Student: The target is the BLUF domain-containing protein from Sphingomonas citricola: MHRLIYVSRSLIAGLPDAVAEIVERSAVRNATAGVTGMLWHDGGHFIQALEGDVDAVAATFGRIMDDPRHTAIDIVANRAIARPMFGAWSMIQADESKVGTESAVFLYGLTHDQDTPGKRRMREVLREAFEA

The starting nanobody, numbered sequentially, is: EVQLQESGGGLVQAGGSLRLSCAASGSTSGIFVMGWYRQAPGKQREVVAVIMPDGDTLYVDSVKGRFTISRDNAKNTVYLQMNSLKPEDTAVYYCNVITETPPPSFEWGKGTLVTVSS

Predicted starting complex, target first:
Amino acid sequence: MHRLIYVSRSLIAGLPDAVAEIVERSAVRNATAGVTGMLWHDGGHFIQALEGDVDAVAATFGRIMDDPRHTAIDIVANRAIARPMFGAWSMIQADESKVGTESAVFLYGLTHDQDTPGKRRMREVLREAFEA
Amino acid sequence: EVQLQESGGGLVQAGGSLRLSCAASGSTSGIFVMGWYRQAPGKQREVVAVIMPDGDTLYVDSVKGRFTISRDNAKNTVYLQMNSLKPEDTAVYYCNVITETPPPSFEWGKGTLVTVSS
């Protein structure tokens, strides 16, 4: 079982229908691949966690890296895990609402054992989002 | 499943200090992230500070340098030391825990009122 978390700059700021399409397509594709996770978007950045078999997560992330709807992708965490955390959620969207703040805190919590440039960037993104 | 009890709220003059506590009971073995949120009248609830099992913390800028979050894992208790309080800090403060259950659950206390008078 493997977990990958990344942060990126969104190229679709202000296009909520495009973000909804990403979530819908990801949910279908991830269900087939046995990948679970969560996508967070604050209008300027994406943060996403993926969990599943190491080969399934790697294949899924390969497609994500080639997606033209974002850029400047930094890996926050990429490691083996003993226990998956998203249950049956093939992909769920965390938005800017009150629910999205709690989900962002959870995503940040999953990185507590990391000390990477990606984590430092994620922390900065979340701090700014929480103040807005 | 997890029950949260906040304490330490009250009325304090601007510039004063308060210490909030929140003790978790029940099925506490899965507690992961602990935190404090606040809700001022007419506003949405906002995050104040969170703390990870290893002590890593995240603060919003409006409280950084004035507030300190800490936790005692043996007691399943999270604290918020609030110094240099301002009238703008007046709110109901809520304890929150996030569990490591799949999927995670988000558990809330009933809140404790902090009023900062000028």

Tutor: Every structure and binding effect here is inferred by computation rather than observed.

Student: In round one, what do the binder replacements D54L and T101I do to binding?

Tutor: Predicted binding becomes much weaker. In CDR2, D54 hydrogen-bonds to target H112; leucine still touches that histidine but cannot make the bond. Position 101, in CDR3, goes from marginal contact to nothing steady, so the lost bond is the likelier cause.

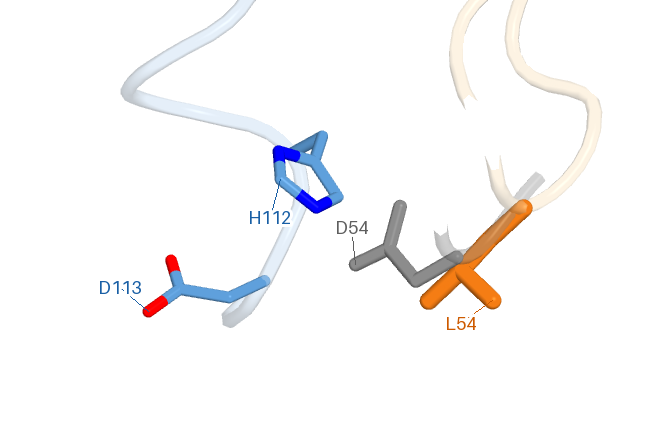
Binder D54L near target H112 and D113, with the old side chain gray, the new one orange and target residues blue. Each close-up shows one of several predicted models, with close polar atoms joined by dashes; the text counts only contacts that most of the models share.

Student: How does I98L with P102M compare with the template, our best design so far?

Tutor: It falls short in predicted affinity. In CDR3, I98 rests against target V105 and F106, whereas leucine reaches only the latter. Position 102 trades target M85 for P84, and binder F32 loses target F106. Hydrophobic cover of that helix seems to thin.

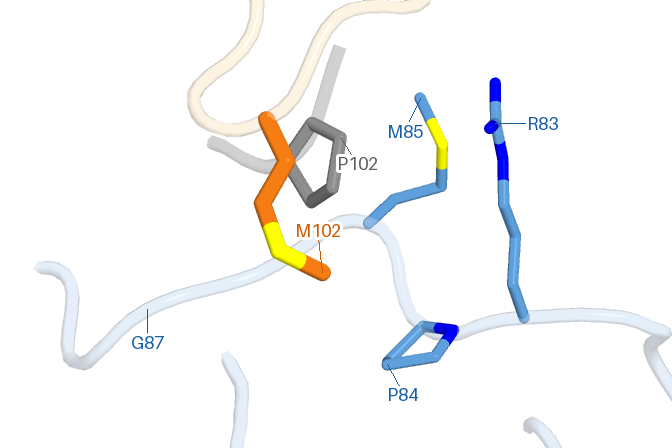
Binder P102M near target R83, P84, M85 and G87.

Student: Do T101D, P103V and F106Y, all in CDR3, reduce affinity?

Tutor: Yes, according to the prediction. Valine loses the proline's contact with target W89, and the aspartate finds no steady partner. Tyrosine gains target M85 and a hydrogen bond to the backbone of target E102, but leaves the target's own F106. Losing both aromatic partners may outweigh those gains.

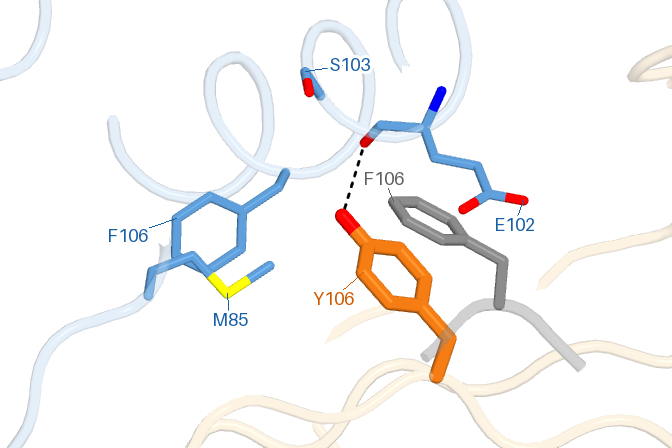
Binder F106Y near target M85, E102, S103 and F106.

Student: Would skipping F32V, P102Q and F106L mean missing a better binder?

Tutor: No, modelled binding declines. In CDR1, F32 spans target F106, G109, L110 and H112; valine keeps only H112. The leucine makes no steady contact. Glutamine adds a hydrogen bond to target R83, apparently too little to pay for two rings.

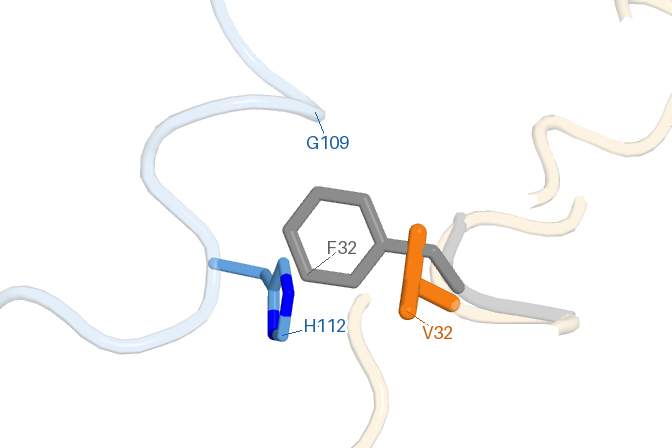
Binder F32V near target G109 and H112, with the old binder laid onto the new pose.

Student: Claim: S29F with I98P beats the template. Agree or disagree?

Tutor: Agree, it is predicted to bind better, and it becomes the template. Position 29, in CDR1, goes from no steady contact to lying against target R83. Proline keeps target F106 but gives up V105, while binder V33, V50 and P102 gain target G109, Y108 and F86, respectively. Proline's restricted backbone may help seat CDR3, though either replacement could be responsible.

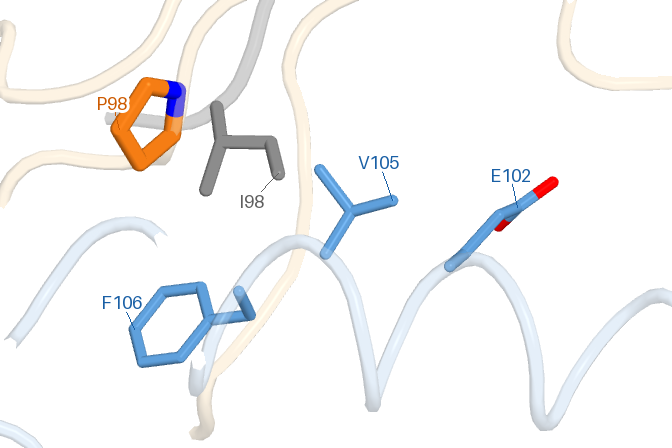
Binder I98P near target E102, V105 and F106.

Student: What consequence do V33Y and P53H have?

Tutor: Modelled binding weakens sharply. Binder V33, in CDR1, touches target V105 and G109; tyrosine adds target F106, but may crowd that helix. In CDR2, histidine loses the proline's contact with target H112. The contacts alone hardly explain so large a drop.

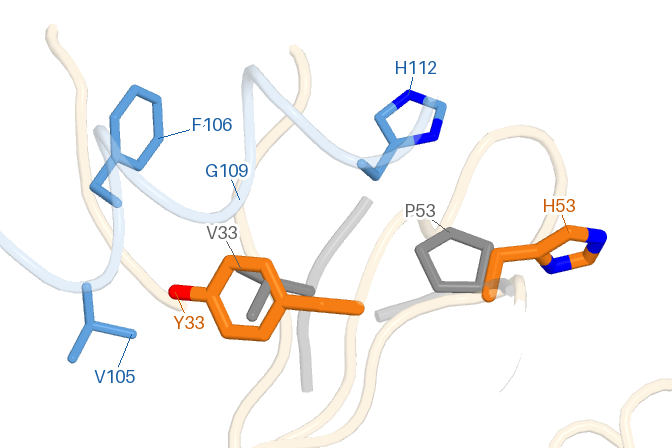
Binder V33Y and P53H near target V105, F106, G109 and H112.

Student: How does the variant with F32T, P102I and F106W compare?

Tutor: Its predicted affinity is below the template's. Threonine keeps only target H112 from the broad patch under F32. Isoleucine keeps target G87 but loses M85 and F86. Tryptophan still meets target E102 and F106, exchanging V105 for S103, so the other two replacements are the more obvious suspects.

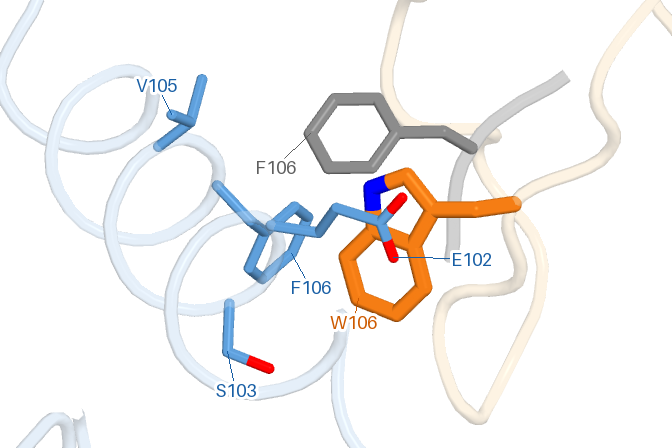
Binder F106W near target E102, S103, V105 and F106.

Student: Do F29D, P53S and L58I reduce affinity?

Tutor: No, they raise predicted affinity, and all three enter the template. In CDR2, isoleucine keeps the leucine's contacts with target Y108, R123 and F130 and adds L126 and R127; its branching may fit there better. Serine only grazes target H112, but neighboring D54 regains packing against it and hydrogen-bonds to the backbone of target D113. Position 29 loses target R83, so that contact looks dispensable.

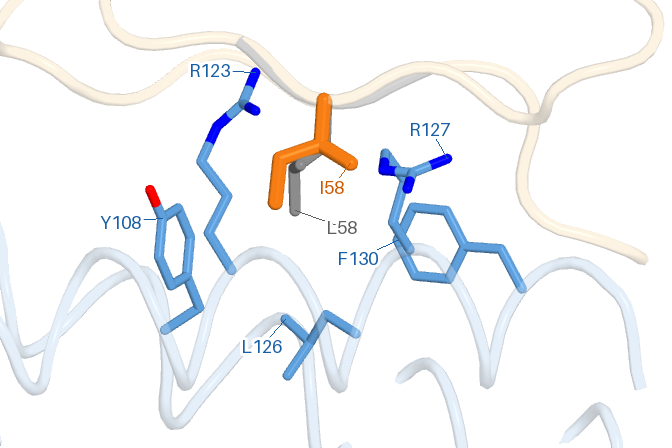
Binder L58I near target Y108, R123, L126, R127 and F130.

Student: If I pass over P98T, E100R and P103I, do I miss a better binder?

Tutor: No, predicted binding falls steeply. In the template, the prolines meet target F106 and W89, and E100 brushes target R83. The variant has no reliable modelled placement, so its contacts are unknown. Removing two prolines may loosen CDR3, and arginine might repel target R83.

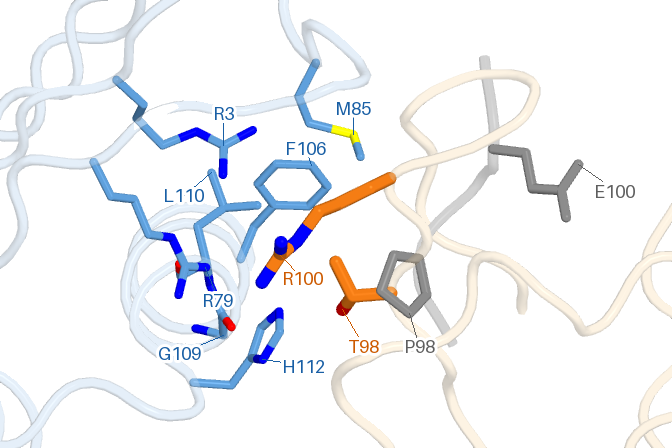
Binder E100R and P98T, laid onto the earlier design's pose, near target R3, R79, M85, F106 and neighbors.

Student: Suppose I claim that I58L, P98I and P103G improve on the template.

Tutor: I disagree; the prediction is far worse. Leucine loses target R123 and L126, isoleucine keeps target F106, and glycine loses target W89. The first two restore starting residues, while glycine removes a packing surface and probably makes the loop more flexible.

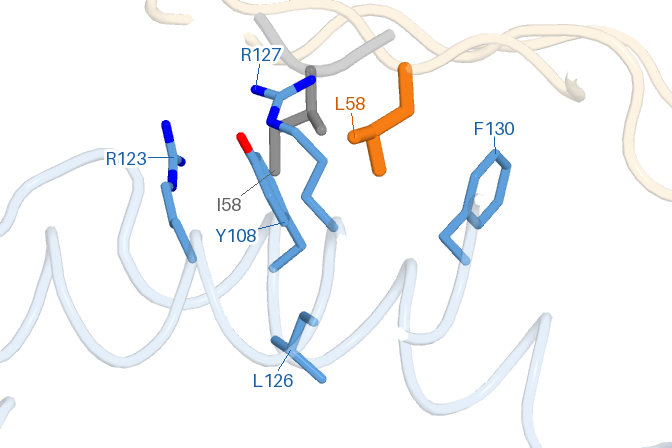
Binder I58L near target Y108, R123, L126, R127 and F130.

Student: What happens to binding with D54S, P104S and F106G?

Tutor: It is predicted to become far weaker. In the template, binder P104 nestles among target M38, F86, I92 and F106, binder F106 covers target E102, V105 and F106, and D54 forms a salt bridge with target K119. The replacements remove nonpolar surface and a charge together, which may be why no dependable pose emerges.

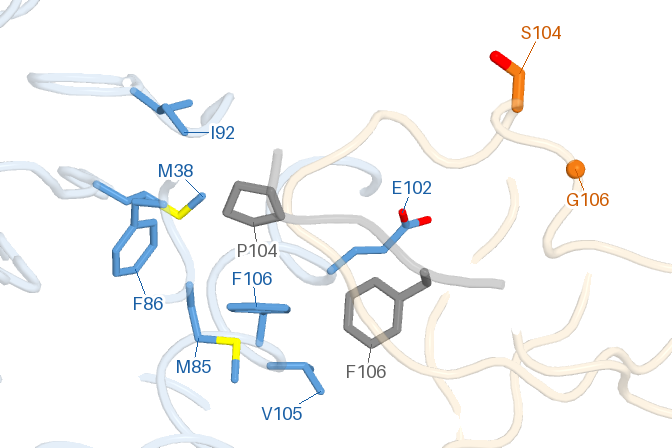
Binder P104S and F106G, laid onto the earlier design's pose, near target M38, F86, I92, E102, V105 and F106.

Student: Where does F32T with P98V and P103L stand against the template?

Tutor: Behind it in computed affinity. Valine preserves the contact with target F106, but threonine keeps only target G109, and leucine loses target W89. Staying hydrophobic at 103 seems insufficient; proline's shape may matter.

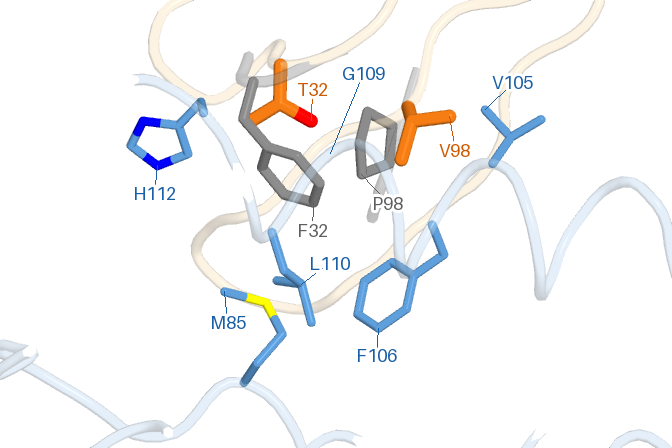
Binder F32T and P98V near target M85, V105, F106, G109, L110 and H112.

Student: Do T57V and P104V lower affinity?

Tutor: Yes, predicted affinity drops. Position 57, in CDR2, hydrogen-bonds to target R123 through its backbone, which valine preserves. V104 keeps target F86 and F106 and gains a backbone hydrogen bond with M85, but loses M38 and I92. Binder F32 also loses target F106, G109 and L110, suggesting that a change in CDR3 can unsettle CDR1.

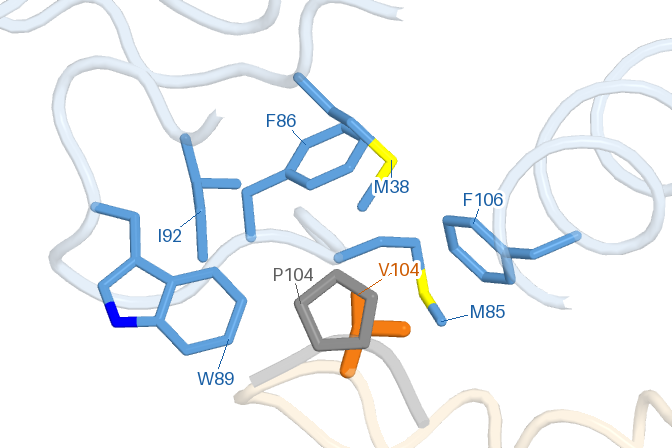
Binder P104V near target M38, M85, F86, W89, I92 and F106.

Student: Would leaving out F32G, D54S and P98S cost me a better binder?

Tutor: No, modelled binding is much poorer. Glycine loses the whole F32 patch, and S98 loses target F106. S54 only skims target H112 and D113 and has no charge to pair with target K119. These small side chains probably leave too much surface uncovered.

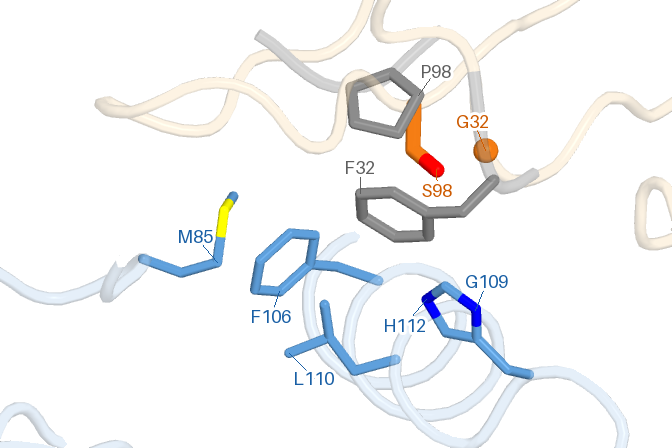
Binder F32G and P98S near target M85, F106, G109, L110 and H112.

Student: Claim: I58W, P102W and S105Y make a better binder. Do you agree?

Tutor: No, it is predicted to bind far worse. W58 loses target Y108, R123 and L126 while gaining E131. W102 reaches further than proline, to target I92, S103, F106 and L107, and position 105 remains marginal. The pose shifts and binder V50 loses target V105, so the added bulk may displace the binder.

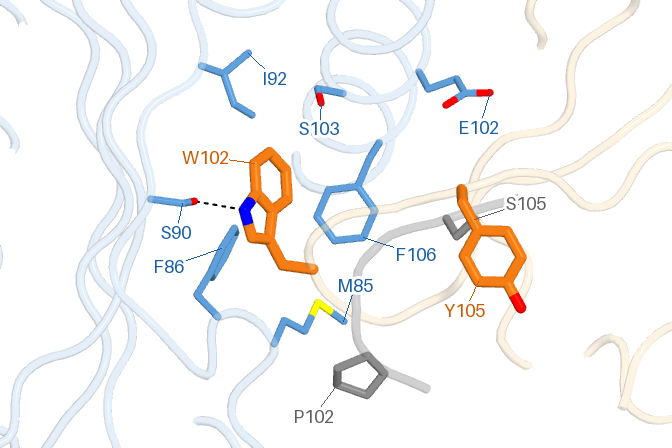
Binder P102W and S105Y near target M85, F86, I92, E102, S103 and F106, with the old binder laid onto the new pose.

Student: Which design is best overall?

Tutor: The round eight template, carrying S29D, P53S, L58I and I98P. Its modelled interface is confident, and it is predicted to bind better than the start: EVQLQESGGGLVQAGGSLRLSCAASGSTDGIFVMGWYRQAPGKQREVVAVIMSDGDTIYVDSVKGRFTISRDNAKNTVYLQMNSLKPEDTAVYYCNVPTETPPPSFEWGKGTLVTVSS

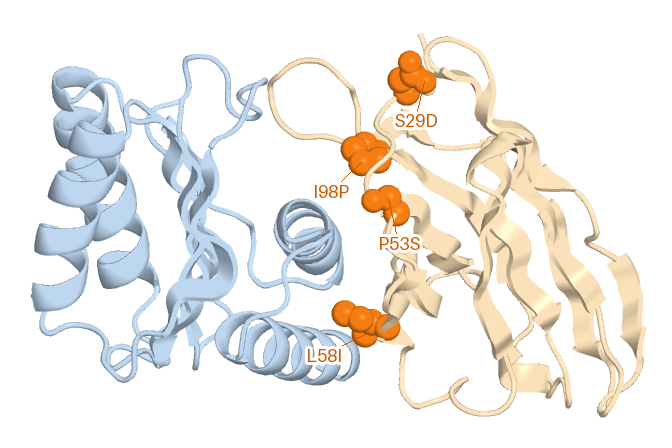
The final complex, with the target pale blue, the binder pale orange and side chains that differ from the start as orange spheres.

Student: What does this target want from a binder?

Tutor: The predictions favor close nonpolar packing around target F106, supplied by phenylalanines at binder positions 32 and 106 and prolines at 98 and 104. Prolines at 102 and 103 extend that surface to target F86 and W89. In CDR2, they favor a branched hydrophobic residue, I58, against target Y108, L126 and F130. Binder aspartates 54, 56 and 61 pair with target K119, R123 and R127, respectively.

They disfavor shrinking the phenylalanines, replacing the CDR3 prolines, removing the charge at 54, or putting bulky rings at 33, 58 or 102. Because replacements always come in groups, each preference is an inference rather than an isolated effect.